# Mutating a minibinder against TsaE

The binder covers an exposed strand of its target, the loops at either end, and a neighbouring helical patch. This surface mixes hydrophobic side chains with arginines and a cluster of acidic residues. It belongs to TsaE, a tRNA threonylcarbamoyladenosine biosynthesis protein from Actinomycetes.

Target sequence: MHDGRGHRTLPTVEDTEALGRELAAQLHAGDLVVLDGPLGAGKTALTRGIAAGLGVQGRVSSPTFIIARQHRAGAEPGAVGLVHVDAYRLGGDLDELDALDLDTELDDAVVVVEWGLGVVEHLADRHLRVLLRREPESDTRTAEWEWVG

Starting 70-residue minibinder: EIIIYLPEYGIEVRIRRRRVKRRIFYKLEFIYRGDPGLPPVEAYTTDEDLEDAIEETAKEFYEEIEEERQ

Computed backbone of the complex, before any changes:
Amino acid sequence: MHDGRGHRTLPTVEDTEALGRELAAQLHAGDLVVLDGPLGAGKTALTRGIAAGLGVQGRVSSPTFIIARQHRAGAEPGAVGLVHVDAYRLGGDLDELDALDLDTELDDAVVVVEWGLGVVEHLADRHLRVLLRREPESDTRTAEWEWVG
Amino acid sequence: EIIIYLPEYGIEVRIRRRRVKRRIFYKLEFIYRGDPGLPPVEAYTTDEDLEDAIEETAKEFYEEIEEERQ
């Protein structure tokens, strides 16, 4: 079954953001997105694209000192919010994730977790997995995605 | 709850301490006093990162506000 699976070459950061907007069309309140890939692979740029596609408020930036930031839904009817989480800073401890009340946030929002592979999957019945890679000595990234669950 | 004010940005920061088991986290709410209709920015951080999280997030929020004034 190939539904919900894809691959794309992303020559520029704008291409990564455009993919995020496209993926946002598949996302609804309660959905979990798990982003994996090395530093500089475009995880935050993809999250910015998702946020733009959902129409959420506030700027999405790389989370340096922040575990999670909530972005409220836009004004349009049926709009959903976004919670942007950096699971790397939690060290993979599931108990610390409970401190963020993420299961409550899933009622009203899409949750996007950077570095969450193997840590956050229990929060949802299914999730959108996105693997980002950076080619050595190139600015080109690639993305592979699939719904899991 | 602790409330501080960052006059350079016009931003009030409300800080709520949360203990979960043996670890302390903070819920932060950034409120721009110059526009009561503007939704607050909400963020979570650790005890270790609290001061840096306040400064970085307040600056980012202020920059968003300045962009909207264009």
């Amino acid at each position: 079954m190939h539904d919900g699976r894809g691959h794309r070459t992303l020559p520029t950061v704008e291409d990564t953001e455009a993919l995020g907007r496209e993926l946002a069309a598949q996302l609804h309140a309660g959905d979990l997105v798990v982003l994996d890939g090395p530093l500089g692979a475009g995880k935050t740029a993809l999250t910015r694209g998702i946020a733009a596609g959902l129409g959420v408020q506030g700027r999405v930036s790389s989370p340096t000192f922040i575990i999670a930031r909530q972005h409220r839904a836009g004004a349009e009817p049926g709009a959903v919010g976004l919670v942007h989480v950096d699971a790397y800073r939690l060290g993979g401890d599931l108990d610390e994730l409970d401190a963020l009340d993420l299961d409550t946030e899933l009622d009203d929002a899409v949750v996007v977790v950077e570095w969450g592979l193997g840590v956050v999957e229990h929060l949802a019945d299914r999730h959108l997995r996105v693997l980002l890679r950076r080619e050595p000595e190139s600015d080109t990234r690639t993305a592979e995605w699939e719904w899991v669950g | 709850e602790i409330i501080i004010y960052l006059p350079e940005y016009g931003i009030e920061v409300r800080i709520r301490r949360r203990r979960v088991k043996r670890r302390i986290f903070y819920k932060l709410e950034f409120i721009y006093r110059g526009d009561p209709g503007l939704p607050p920015v909400e963020a979570y951080t650790t005890d270790e990162d609290l001061e840096d999280a306040i400064e970085e997030t307040a600056k980012e929020f202020y920059e968003e506000i300045e962009e909207e004034r264009q």

All structures and binding outcomes here are computed predictions, not assay results. Each candidate is compared with its parent, the best design so far, and every mutation is in the binder.

## Aspartate in place of Glu67

Glu67, on the binder's helix, forms a salt bridge with target Arg59. Does aspartate weaken predicted binding?

No, it looks unaffected. The shorter acid still reaches Arg59, and the parent stays.

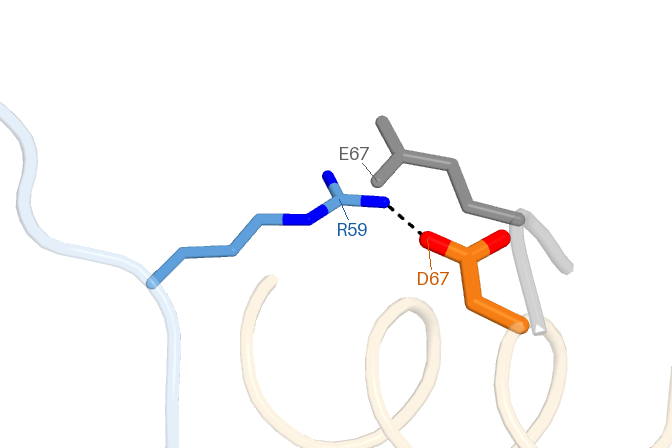
Aspartate (orange) in place of Glu67 (gray), with target Arg59 (blue). Throughout, dashed lines are the polar contacts of just the one model drawn; the text goes by what most predictions agree on, which may be fewer bonds.

## Aspartate in place of Phe25

Phe25, on strand 3, rests against target Ile67, Leu90 and Glu96. Is aspartate an upgrade?

No, a predicted downgrade, with no reliable placement of the binder. A small acid probably suits neither the hydrophobic neighbours nor Glu96's negative charge.

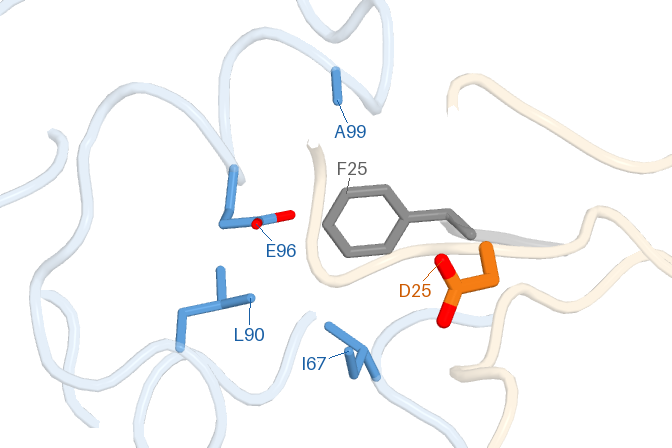
Aspartate in place of Phe25, with target Ile67, Leu90 and Glu96.

## Valine in place of Ala43

Ala43, on strand 4, touches target Ile66. Should we expect valine to leave binding intact, or change it?

Change it for the better, the prediction says. Val43 meets both Ile66 and target Arg69, although binder Glu60 loses its salt bridge to that arginine. The branched side chain likely fills spare room, and it is carried forward.

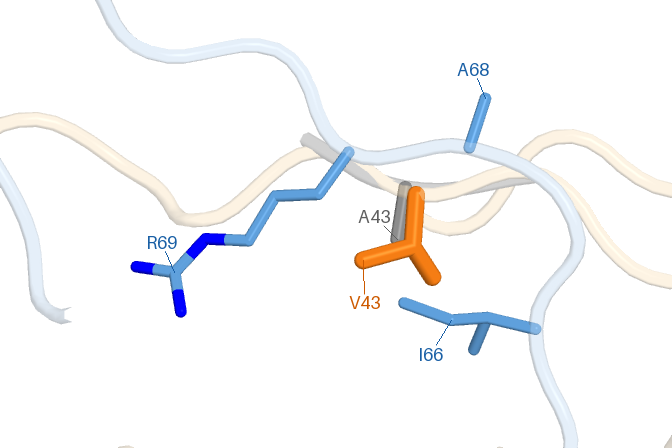
Valine in place of Ala43, with target Ile66, Ala68 and Arg69.

## Methionine in place of Glu1, alanine in place of Thr46, asparagine in place of Asp52

Terminal Glu1 has no lasting target contact, Thr46 on strand 4 touches target Ile67, and helical Asp52 lies against target Phe65. Is this trio worth it?

Probably, yes: a gain in binding is predicted, and all three enter the parent. Met1 finds no partner, Ala46 only grazes Ile67, and Asn52 stays on Phe65. Binder Ala53 loses its packing against Phe65, while binder Glu56 gains contact with target Pro63 and Thr64, including a hydrogen bond to Thr64's backbone. The helix may sit better against this loop, but no single mutation can take the credit.

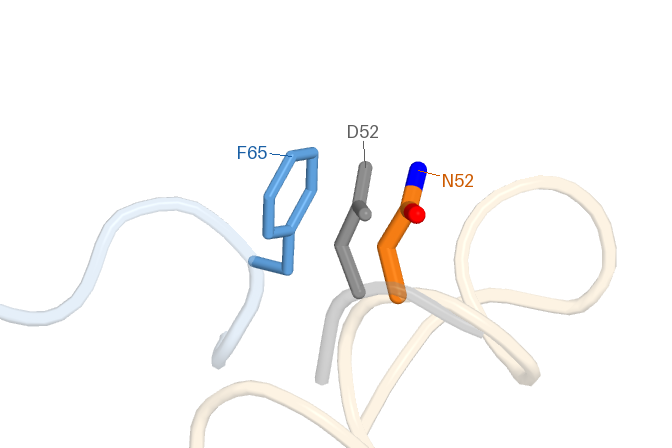
Asparagine in place of Asp52, with target Phe65.

## Tyrosine in place of Phe25

Phe25 now touches target Ile67, Glu96 and Ala99. Does tyrosine weaken modelled binding?

No, it looks much the same. Tyr25 contacts target Ile67, Leu90 and Leu100 and hydrogen-bonds to Glu96. The ring seems to be what matters, and phenylalanine stays.

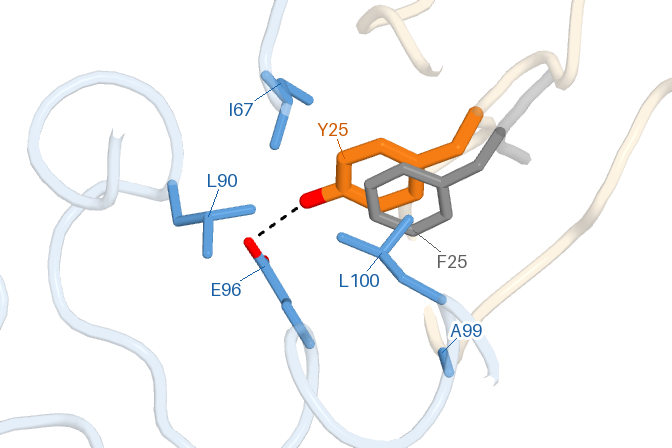
Tyrosine in place of Phe25, with target Ile67, Leu90, Glu96 and Leu100.

## Arginine in place of Glu64

Helical Glu64 leans on target Arg59 and forms a salt bridge with target Arg69. Is arginine an upgrade?

No, a large predicted downgrade. Arg64 still touches Arg59, but Arg69 loses that bridge and its contact with binder Val41, pairing with binder Glu60 instead. Repulsion from the target's arginines is the likely cause.

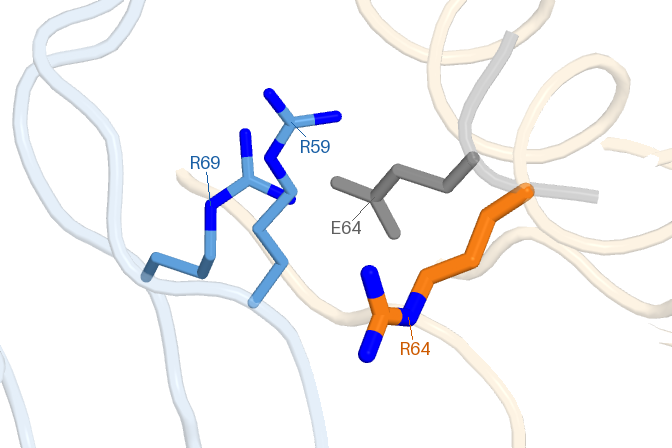
Arginine in place of Glu64, with target Arg59 and Arg69.

## Tyrosine in place of Glu64

Should we expect tyrosine in place of Glu64, beside those same arginines, to preserve binding or change it?

The predicted change is for the worse. Tyr64 makes no lasting target contact. It removes the attraction without adding a positive charge, which may explain why it costs less than arginine.

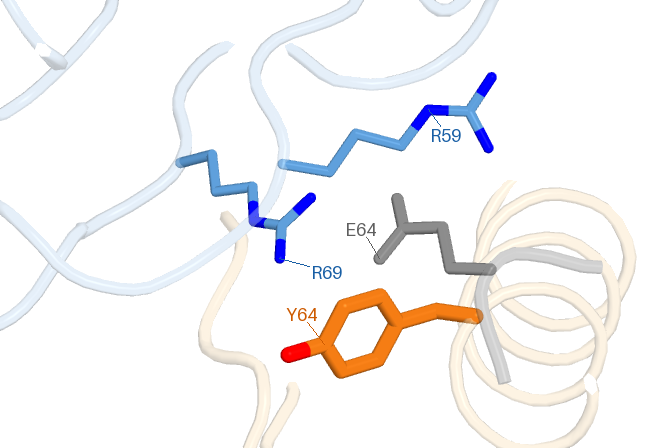
Tyrosine in place of Glu64, with target Arg59 and Arg69.

## Alanine in place of Val43

Val43 sits against target Ile66 and Arg69. Is returning to alanine worth it in this parent?

Probably not; binding is predicted to fall. Ala43 reaches only Ile66. Binder Glu42 and Ala53 gain packing against target Gln70 and Phe65 respectively, but apparently too little to replace valine's bulk.

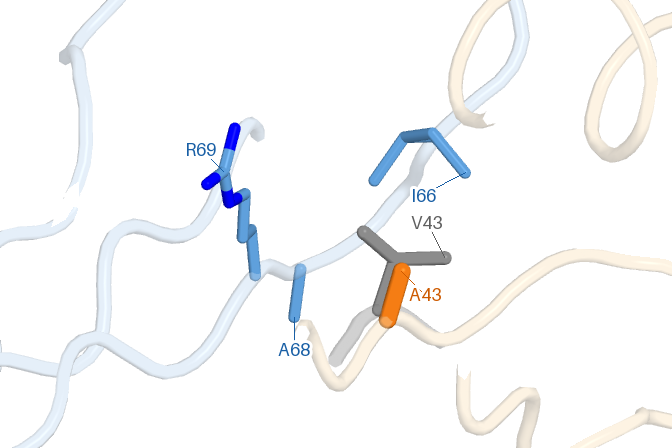
Alanine in place of Val43, with target Ile66, Ala68 and Arg69.

## Leucine in place of Glu56

Helical Glu56 lies along target Pro63, Thr64 and Phe65, hydrogen-bonding to the loop's backbone and Thr64's side chain. Does leucine weaken predicted binding?

Yes, it does. Leu56 still touches Thr64 and Phe65, but its side chain cannot form hydrogen bonds, which probably accounts for the loss.

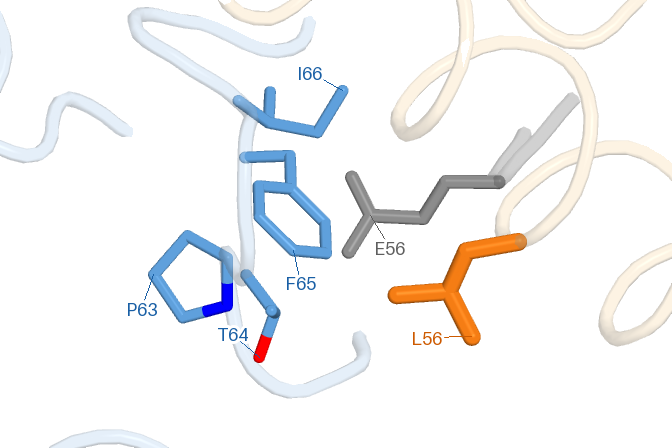
Leucine in place of Glu56, with target Pro63, Thr64 and Phe65.

## Isoleucine in place of Thr45

Thr45, on strand 4, hydrogen-bonds to the backbone of target Phe65. Is isoleucine an upgrade?

No, a steep downgrade is predicted. Ile45 trades that bond for contact with target Ile66. Losing the hydroxyl may leave a target backbone group covered but unpaired.

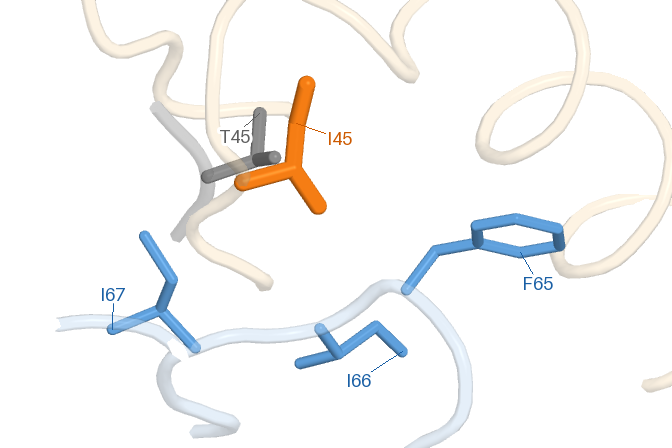
Isoleucine in place of Thr45, with target Phe65, Ile66 and Ile67.

## Leucine in place of Lys21

Lys21, in a loop, forms a salt bridge with target Asp95. Should we expect leucine to leave binding intact, or change it?

Expect a change for the worse. Leu21 has no stable target contact, suggesting that positive charge is what engages this acidic patch.

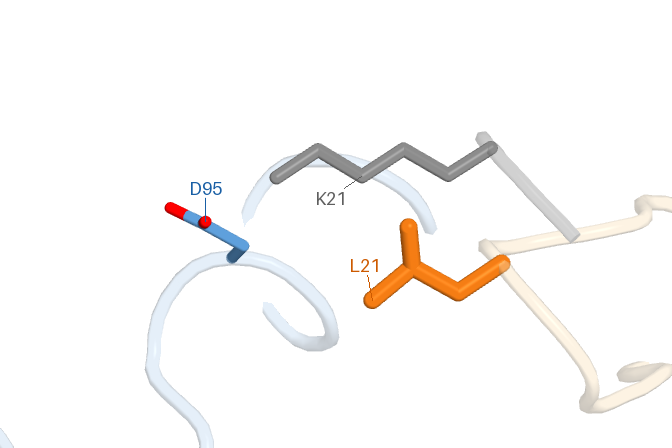
Leucine in place of Lys21, with target Asp95.

## Valine in place of Tyr26

Tyr26, on strand 3, makes no consistent contact with the target. Is valine worth a try?

Probably, yes. Stronger binding is predicted, and this candidate becomes the parent. Val26 makes no such contact either. Elsewhere, binder Lys21 gains a salt bridge to target Asp93 and binder Phe25 regains target Leu90, while binder Arg23 loses packing against target Glu96. The effect may be indirect; the contacts do not establish its cause.

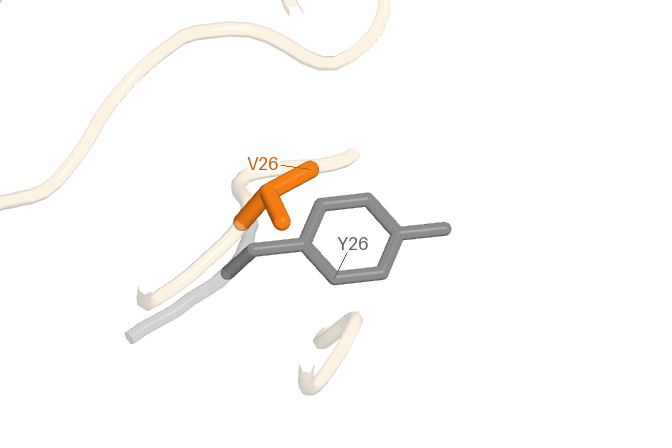
Valine in place of Tyr26, with no target residue close enough to draw.

## Leucine in place of Glu56, alongside Val26

In the new parent, Glu56 retains its hydrogen bonds to target Thr64 and Phe65. Does leucine weaken computed binding here?

Yes, again. Leu56 now merely brushes Thr64, reinforcing the idea that this loop needs a polar partner.

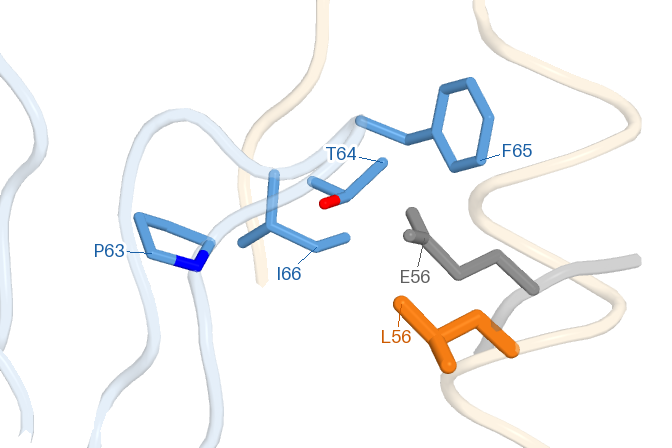
Leucine in place of Glu56, with target Pro63, Thr64 and Phe65.

## Serine in place of Ala46

Ala46 only skims target Ile67. Is serine an upgrade?

No, a predicted downgrade. Ser46 skims Ile67 too, but binder Glu56 loses contact with target Pro63 and its hydrogen bonds to the loop's backbone. Since Glu56 also engages less with threonine at position 46, a hydroxyl here may disturb the fit indirectly.

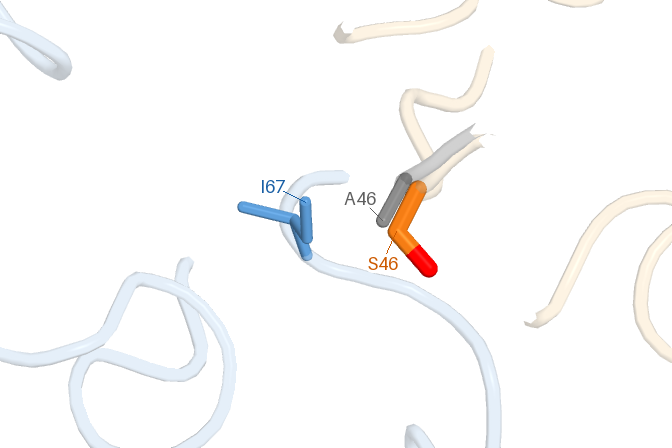
Serine in place of Ala46, with target Ile67.

## Serine in place of Lys27, isoleucine in place of Val43 and Ala53

Lys27, on strand 3, pairs with target Asp103. Val43 touches target Ile66 and Arg69, and helical Ala53 grazes target Phe65 and Ile66. Is this combination worth it?

Probably not; predicted binding falls sharply, and the bound arrangement becomes uncertain. A lost salt bridge or crowding by the isoleucines could contribute, but their effects cannot be separated.

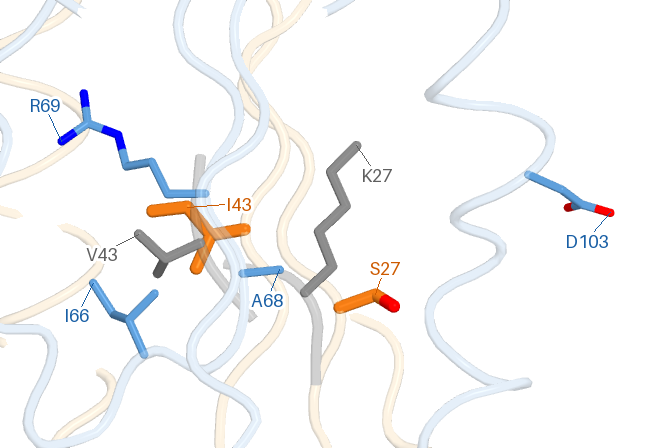
Isoleucine in place of Val43 and serine in place of Lys27, with target Ile66, Arg69 and Asp103.

## Arginine in place of Glu42

Glu42, on strand 4, pairs backbone to backbone with target Gln70 and forms a salt bridge with target Arg72, while lying near the target's acidic Asp103. Does arginine weaken predicted binding?

Yes, it does. The backbone bond survives, but Arg42 puts like charge beside Arg72, probably outweighing any relief near Asp103. Other contacts shift both ways, with binder Phe25 and Tyr44 losing target Leu100 and Leu102 respectively.

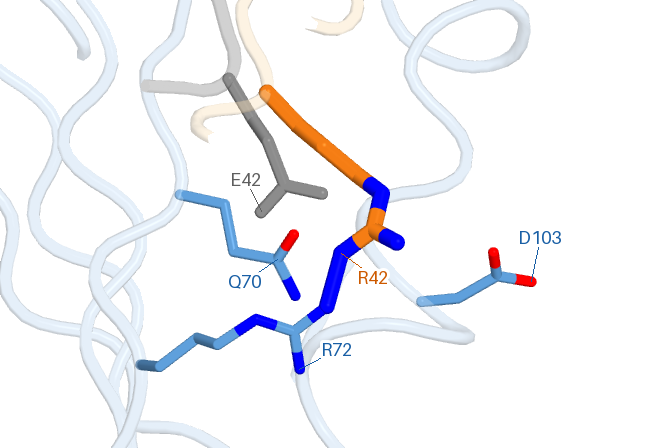
Arginine in place of Glu42, with target Gln70, Arg72 and Asp103.

## Asparagine in place of Arg23, threonine in place of Phe25, methionine in place of Val43

Arg23, on strand 3, bonds to target Leu90's backbone and pairs with target Glu96. Phe25 nestles among target Ile67, Leu90, Glu96 and Leu100, while Val43 meets target Ile66 and Arg69. Is this set an upgrade?

No, a large predicted downgrade, with no dependable model of the complex. Losing the ring is a plausible contributor, given the aspartate result at position 25, but the missing charge and longer methionine could also matter.

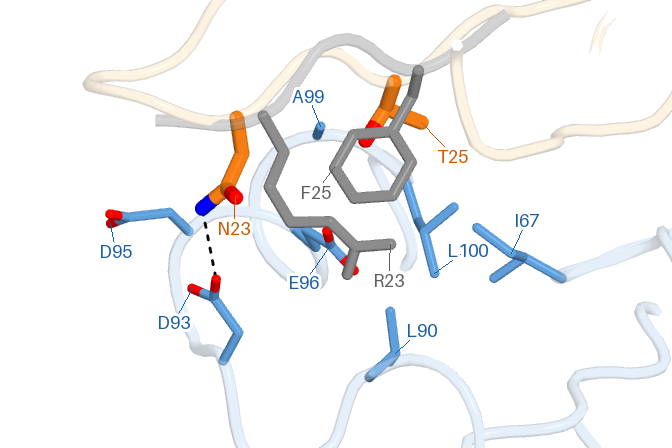
Threonine in place of Phe25 and asparagine in place of Arg23, with target Ile67, Leu90, Glu96 and Leu100.

## The resulting design

The best design carries Met1, Val26, Val43, Ala46 and Asn52. It is predicted to bind far better than the start, with a confidently modelled interface.

Final sequence: MIIIYLPEYGIEVRIRRRRVKRRIFVKLEFIYRGDPGLPPVEVYTADEDLENAIEETAKEFYEEIEEERQ

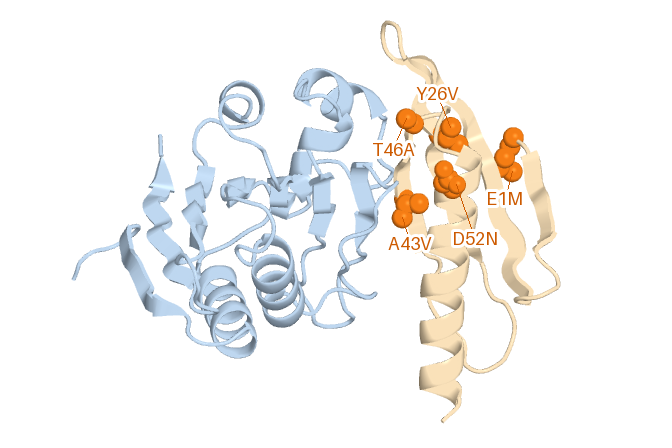
The final complex, with the target pale blue, the binder pale orange and the mutated side chains as orange spheres.

## What TsaE wants from a binder

The predictions favor a binder strand that pairs with the target's exposed strand through the backbones of Glu42 and Tyr44. Along it, they prefer valine to alanine at 43, hydrogen-bonding threonine to isoleucine at 45, and alanine to serine at 46. An aromatic ring at binder position 25 suits the hydrophobic patch around target Ile67, and binder Glu56 supplies hydrogen bonds to the loop at target Thr64.

They also favor complementary charges: acids at binder positions 42, 64 and 67 facing the target's arginines, and lysine at 21 facing its aspartates. Binder Arg23 and Lys27 fit this pattern, though neither is tested alone. The mutations to avoid, by these predictions, put positive charge beside the target's arginines, remove the ring at 25, or swap a hydrogen bond or salt bridge for a hydrophobic side chain.